The target is the DUF4426 domain-containing protein from Pseudoxanthomonas dokdonensis.

Target sequence: MLTAGLLTAGLLTACSGEQAATPAQYLPPAEAQSRFGDIIVRYNALPTLSLAEATAADSGLPRDADTAMVIVAVRRQTGSEELPQAASVTGVASDLSGKRQPIAFRDIAVAGYQDHVGQVTVSRNDHLRFELQVTVEGKTHRVQFDRGF

Starting binder: GKEIDAELEEEEDSDYIYIHLGSETFQFPKPESKSIMEYAREIVEKIRKAKSLKEAYTLLAVFFTVEPPAN

Predicted complex (target, then binder):
């Protein structure tokens, strides 16, 4: 039952429209959340250049091929709504050789939501495992995911 | 300072909303939730007031990543 929701949520209709006047935008991977009761943790890690590839020549966005953003959002499901949920987030990223880097998250406040953004250093064709600790109301939840770069 | 050129396009007859950032347009499924629509509006306002293009694209990446698909 749980896998059907994940497979339906991300892939089929919302993301097929790459018909903007600019090149295609990055879309989140289908597996991008973990649930702990009513707590929903949404996450991703993506190269800074992937979002700006369409505008990179003209945008002035810092071109840093060695940097990926790590994004974590914590929500509480209430009925049909996902509402803001205060949390603290810590984490590390590990490459295939076992080299670990701690992730320093900063908070970004939007519409009463607290979203967490960090950076990691990546190499060309890197594969990183992310191990996050998300603390909500004194309880710590572990989230793990992998991304290729 | 100058504000970053960003705009949210909401059309009642569309299954999509659009965020315009400079000459770029990013398409998203239209959220069914009013609170998520308010989140989208505030994201665009923060983008307009961002101190750098890096911060503007960070805010856009947050919206790409953390909003559930509406469909």
């Amino acid at each position: 039952m749980l896998t059907a929701g994940l497979l339906t949520a991300g892939l089929l209709t919302a993301c097929s429209g790459e018909q903007a006047a600019t090149p295609a935008q990055y879309l989140p991977p289908a597996e991008a959340q973990s649930r702990f009761g009513d707590i929903i943790v949404r996450y991703n890690a993506l190269p800074t250049l992937s979002l700006a590839e369409a505008t990179a020549a003209d945008s002035g966005l810092p071109r840093d091929a060695d940097t990926a953003m790590v994004i974590v959002a914590v929500r509480r499901q209430t009925g049909s709504e996902e509402l803001p949920q205060a949390a603290s987030v810590t984490g590390v990223a590990s490459d295939l050789s076992g080299k670990r880097q701690p992730i320093a998250f900063r908070d970004i406040a939007v519409a009463g939501y607290q979203d967490h953004v960090g950076q990691v250093t990546v190499s060309r064709n890197d594969h990183l495992r992310f191990e996050l600790q998300v603390t909500v109301e004194g309880k710590t939840h572990r989230v793990q995911f992998d991304r290729g770069f | 300072g100058k504000e970053i050129d960003a705009e949210l396009e909401e059309e009642e007859d569309s299954d999509y909303i659009y965020i315009h950032l400079g000459s770029e347009t990013f398409q998203f499924p239209k959220p069914e939730s009013k609170s998520i629509m308010e989140y989208a509006r505030e994201i665009v306002e923060k983008i307009r007031k961002a101190k750098s293009l890096k911060e503007a694209y960070t805010l856009l990446a947050v919206f790409f990543t953390v909003e559930p698909p509406a469909n």

All structures and outcomes here are computed predictions, untested by experiment.

## Mutant 1

What do E to L at position 24, E to K at 42 and L to E at 53 do to the strength of the complex? They are predicted to weaken it greatly, leaving no reliable pose. In the parent, the best design so far, binder E24 hydrogen-bonds to target T55, E42 to the backbone of target A111, and L53 rests against target S59 and L61. Removing a hydrogen-bond acceptor, reversing a charge or putting a charge beside a leucine could each be costly.

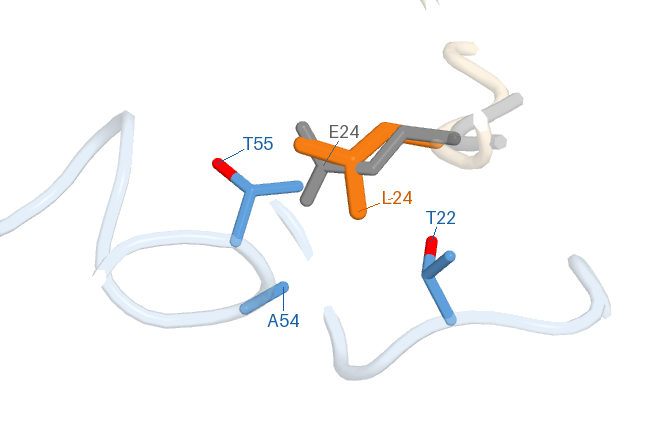
E to L at position 24, overlaid on the parent's pose near target T22, A54 and T55, with old side chains gray, new ones orange and target residues blue. Throughout, dashed lines are the polar contacts of just the one model drawn; the description keeps to bonds found in a majority of the models.

## Mutant 2

Is the binder worse than the parent after F to Y at position 26, T to I at 65 and V to S at 66? No, it is predicted to bind far better, and becomes the parent. The pose shifts. I65 keeps threonine's contacts with target N44 and I71 and adds R42 and Y43, suggesting that this strand surface suits a larger hydrophobic side chain. S66 trades packing on target A73 for a backbone hydrogen bond to R42, while binder Y26 just grazes the target. No single mutation can be credited.

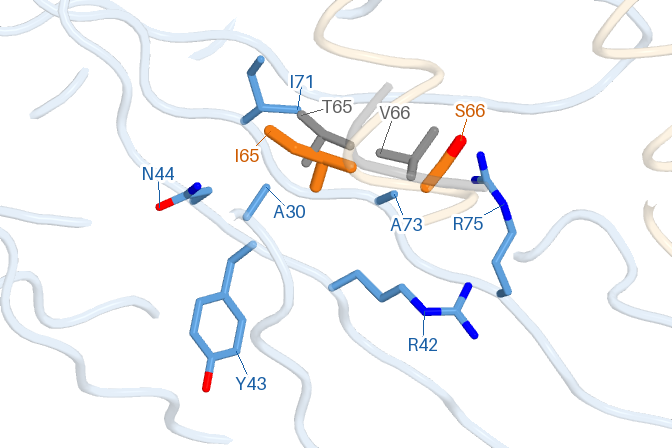
T to I at position 65 and V to S at 66, near target R42, Y43, N44, I71 and A73.

## Mutant 3

Consider I to G at position 36, L to N at 53 and L to F at 59. Do they raise, lower or preserve binding? They lower predicted binding sharply, and no dependable pose emerges. Binder I36 lies against target E82 and Y113 in the parent; glycine removes that side chain and may loosen the first helix. Binder L53 and L59 only brush target L61 and I108, though replacing them could disturb the second helix.

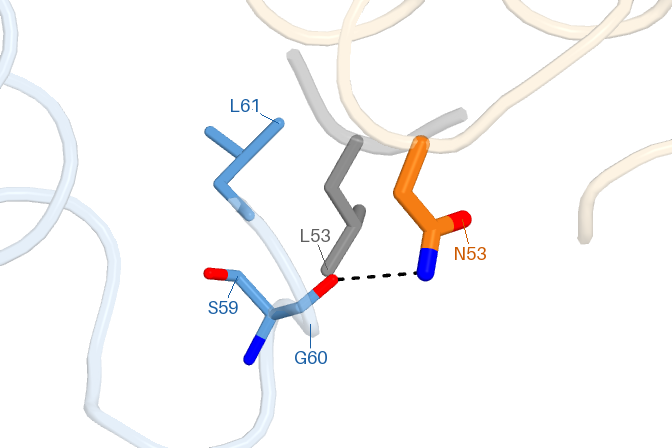
L to N at position 53, near target S59, G60 and L61.

## Mutant 4

What is the best estimate of how S to N at position 33 and E to A at 38 affect binding? They weaken it greatly, by this estimate, and the pose becomes uncertain. The parent's S33, in a loop, hydrogen-bonds to target E81 and the backbone of E82, whereas its E38 hardly reaches target A111. The longer asparagine is therefore the likelier culprit, though it is not tested alone.

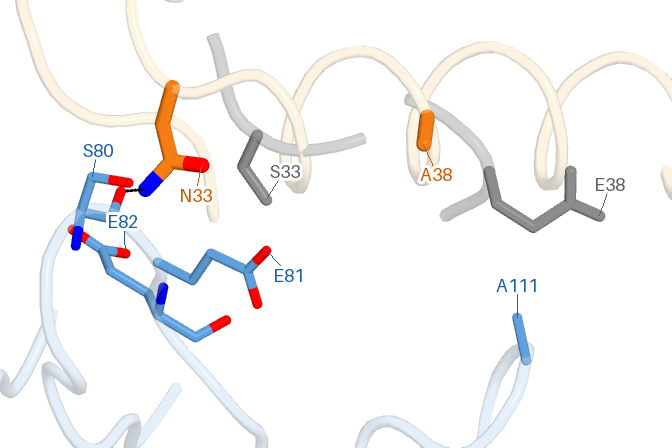
S to N at position 33 and E to A at 38, near target E81, E82 and A111.

## Mutant 5

What do E to R at position 32, S to Y at 35 and E to I at 42 do to the complex? They weaken it severely in the prediction, with no trustworthy pose. The parent's S35, early in the first helix, holds target E81 through both backbone and side chain, an arrangement a bulky tyrosine probably cannot copy. The other mutations alter lesser contacts, with target S80 and A111.

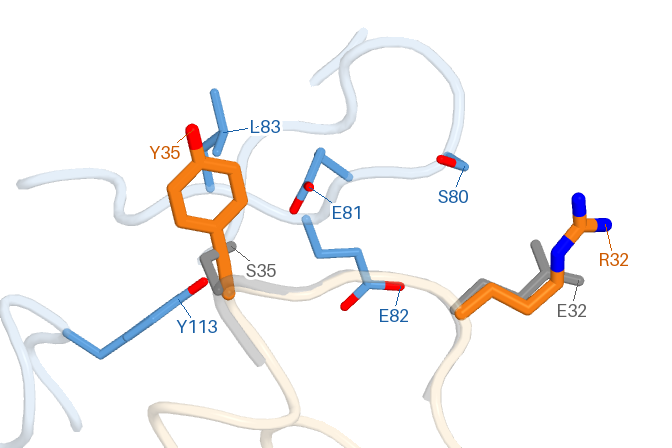
S to Y at position 35 and E to R at 32, overlaid on the parent's pose near target S80, E81 and Y113.

## Mutant 6

Is the binder worse after E to N at position 32, S to N at 33 and I to M at 65? Yes, it is expected to bind far worse, and cannot be placed with confidence. Asparagine again replaces the serine that bonds to target E81 and E82. Flexible methionine may also fit target Y43, N44 and I71 less snugly than isoleucine.

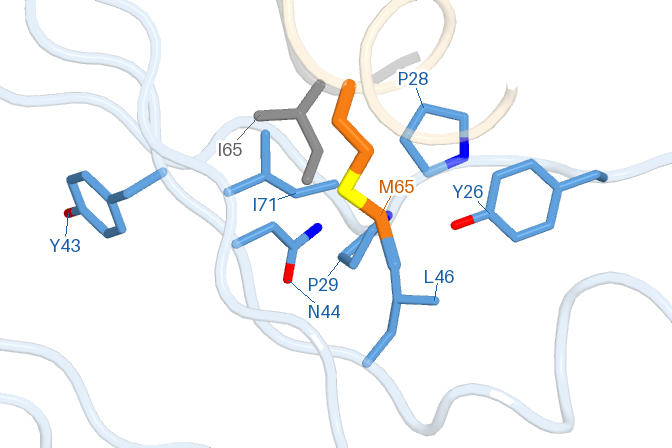
I to M at position 65, near target Y43, N44 and I71.

## Mutant 7

Consider Y to I at position 26, S to R at 33 and S to I at 35. Is binding raised, lowered or preserved? Predicted binding falls steeply. The pose shifts, both serines' hydrogen bonds disappear, and the neighboring binder residues K34 and I36 lose their hold on target E81, E82 and Y113. Binder I26 makes no lasting contact. R33 only skims the two target glutamates despite its opposite charge, suggesting that close hydrogen-bond geometry matters more here.

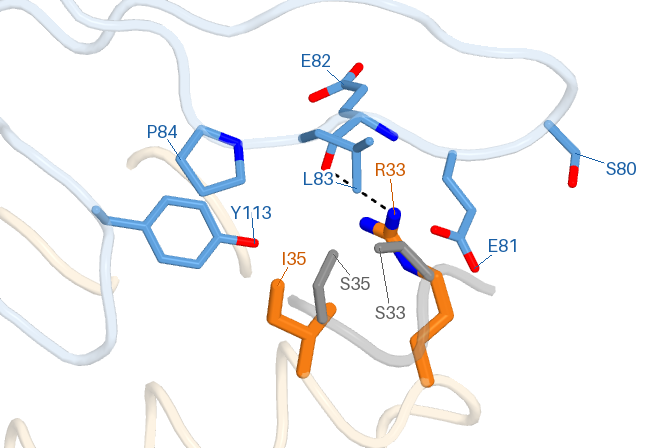
S to I at position 35 and S to R at 33, near target E81, E82 and Y113.

## Mutant 8

By the best estimate, do T to S at position 25 and E to A at 42 strengthen, weaken or preserve binding? They strengthen it, by this estimate, and both pass into the new parent. Position 25, on the binder's third strand, moves from grazing target P23 to grazing A21 and T22. A42 touches target A111 more lightly than glutamate does. Alanine generally favors helices, but the contacts do not explain the gain.

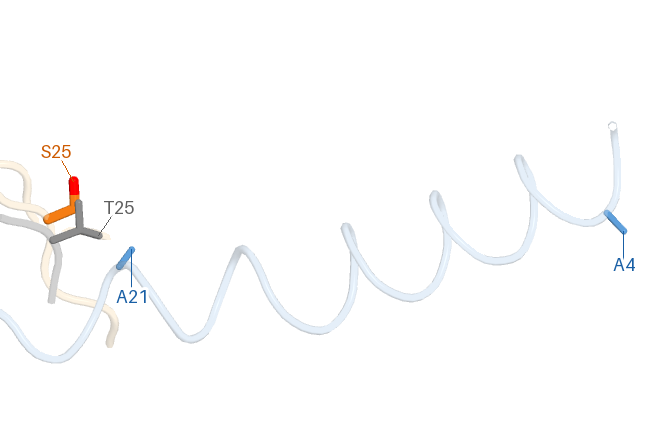
T to S at position 25, near target A4 and A21.

## Mutant 9

What do Y to F at position 26, I to F at 65 and S to D at 66 do to the strength of the complex? They weaken it, according to the prediction. Binder F26 loses tyrosine's faint contacts, and F65 exchanges target L46 for A73. D66 forms a salt bridge with target R75 but approaches the negative D115. The pose shifts, and binder S33 and S35 lose hydrogen bonds to target E81, which may outweigh the new bridge.

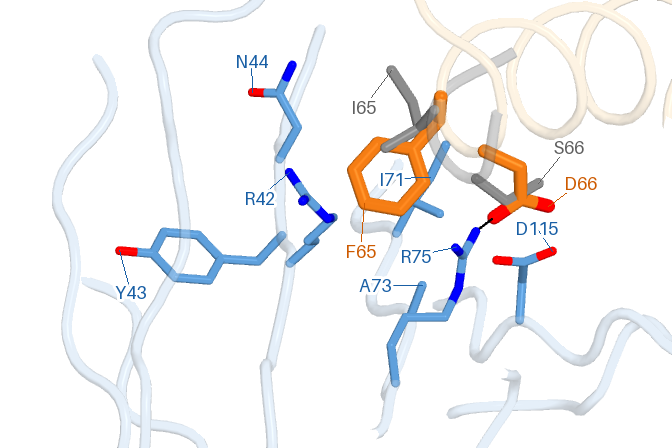
I to F at position 65 and S to D at 66, near target I71, A73, R75 and D115.

## Mutant 10

Is the binder worse after F to A at position 64? No, it is predicted to bind better, and the mutation is kept. Alanine, in the second helix, still touches target L27. The pose shifts: binder S25 pairs backbones with target Q25, and binder Y18 and Y26 meet target A24 and L27, although I65 leaves target Y43 and N44. Removing the ring plausibly lets this target loop settle against the binder's strands.

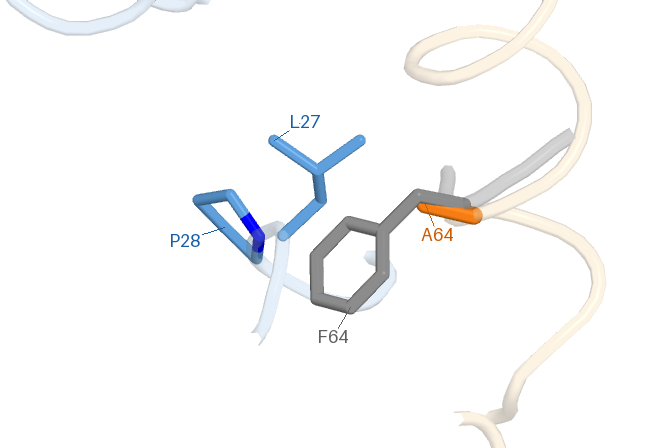
F to A at position 64, with the old binder overlaid on the new pose near target L27 and P28.

## Mutant 11

Consider S to D at position 66 and E to D at 67. Do they raise, lower or preserve binding? They lower predicted binding. Binder S66 already hydrogen-bonds to target R75; aspartate turns this into a salt bridge but loses the backbone bond to R42 and sits near target E82 and D115, which probably repel it. Binder D67 also gives up glutamate's contacts with target P29 and A30.

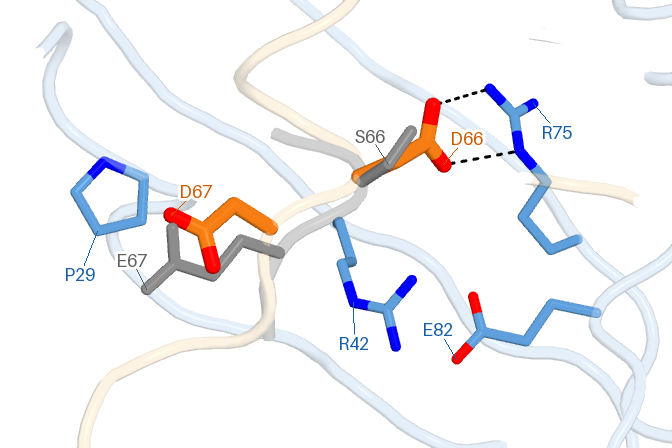
S to D at position 66 and E to D at 67, near target P29, R42, R75 and E82.

## Mutant 12

What is the best estimate for Q to I at position 27? It preserves binding, by this estimate, and the parent stays. This binder strand residue keeps its backbone pairing with target Q25, while trading a hydrogen bond and packing with target Y26 for packing on A24. The exchange appears roughly even.

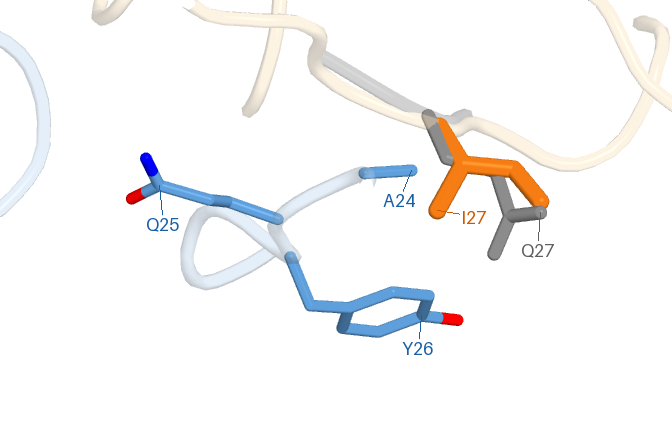
Q to I at position 27, near target A24, Q25 and Y26.

## Mutant 13

What does V to L at position 62 do to the complex? Nothing notable in the prediction, so valine stays. From the second helix, leucine keeps contact with target I71 and D115 and reaches V117. However, the pose shifts and binder S25 loses its pairing with target Q25, perhaps offsetting the extra packing.

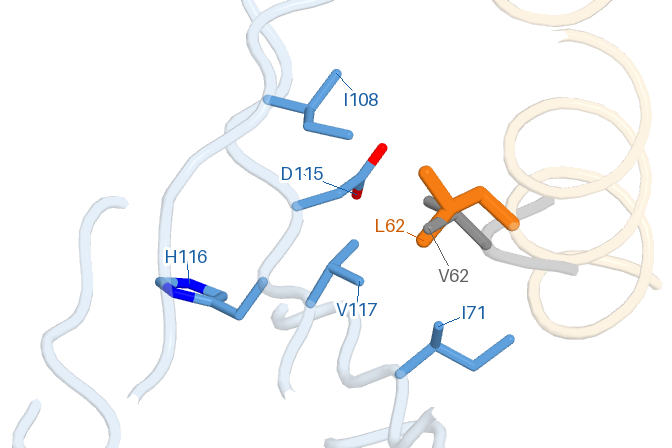
V to L at position 62, near target I71, D115 and V117.

## Mutant 14

Is the binder worse after E to L at position 7 and S to L at 25? No, predicted binding is about the same, and neither is kept. Position 7 has no stable target contact either way. Binder L25 adds packing on target T22 and A24 and retains the backbone pairing with Q25, which needs no particular side chain, but two nearby contacts lapse.

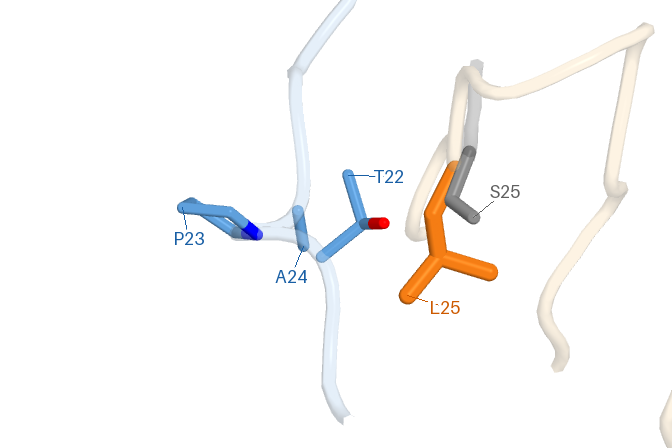
S to L at position 25, near target T22, P23 and A24.

## Mutant 15

Consider S to N at position 23. Does it raise, lower or preserve binding? It preserves predicted binding, and the parent stands. Serine in this binder loop only brushes target T22 and asparagine makes no consistent contact, so little seems to be at stake.

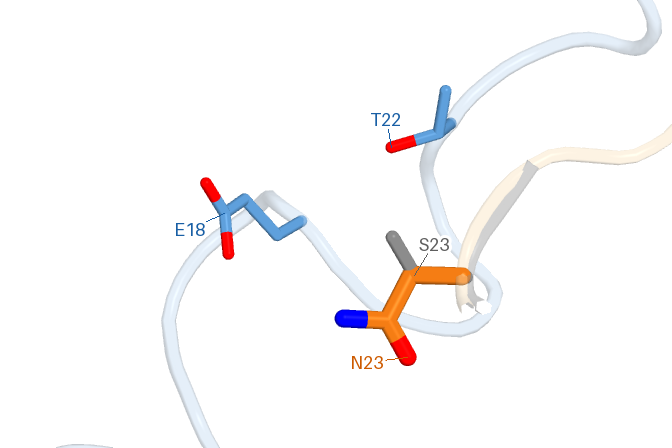
S to N at position 23, near target E18 and T22.

## Mutant 16

By the best estimate, does E to A at position 67 strengthen, weaken or preserve binding? It strengthens it, by this estimate, and is kept. Alanine gives up contacts with target P29 and A30 and only grazes R42. Meanwhile, binder I65 regains target Y43 and N44, and P68 meets target E82, although binder Y18 and Q27 lose contacts. A small, uncharged residue may let the binder's tail seat better.

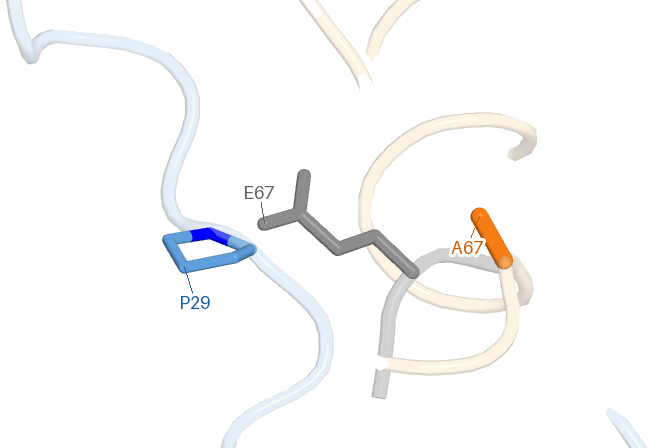
E to A at position 67, near target P29.

## What the target favors

Mutant 16 is the best design overall, predicted to bind far better than the start. It carries S25, Y26, A42, A64, I65, S66 and A67.

Final binder: GKEIDAELEEEEDSDYIYIHLGSESYQFPKPESKSIMEYARAIVEKIRKAKSLKEAYTLLAVFAISAPPAN

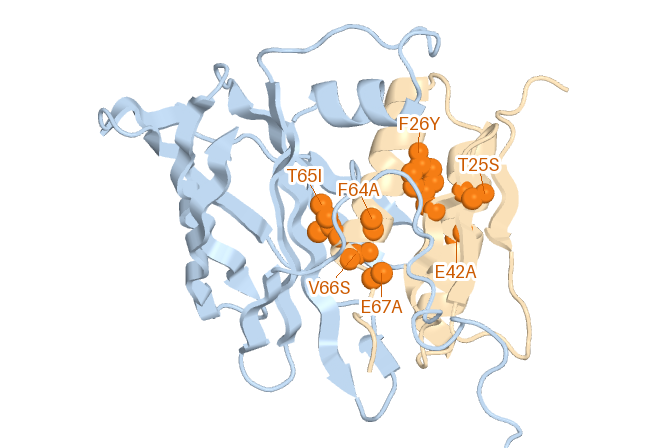
The final complex, with the target pale blue, the binder pale orange and side chains that differ from the start as orange spheres.

The predictions favor hydrophobic side chains against the target's strands: isoleucine at binder position 65 on Y43, N44, L46 and I71, and valine or leucine at 62 on I71. In the first helix, binder I36 and Y39 cover target Y113, I43 meets V110, and Y39 hydrogen-bonds to R75 and D115. In the second, binder L53 and Y57 cover target L61 and L51, and K54 forms a salt bridge with D64.

They also favor small hydrogen-bonding serines at binder positions 33 and 35, facing target E81, and alanine at 64 and 67, while 23, 25 and 27 tolerate the changes tried in the later mutants. They argue against larger residues at 33 and 35, and against aspartate at 66, where target R75 has acidic neighbors, although each of these is seen only alongside other mutations.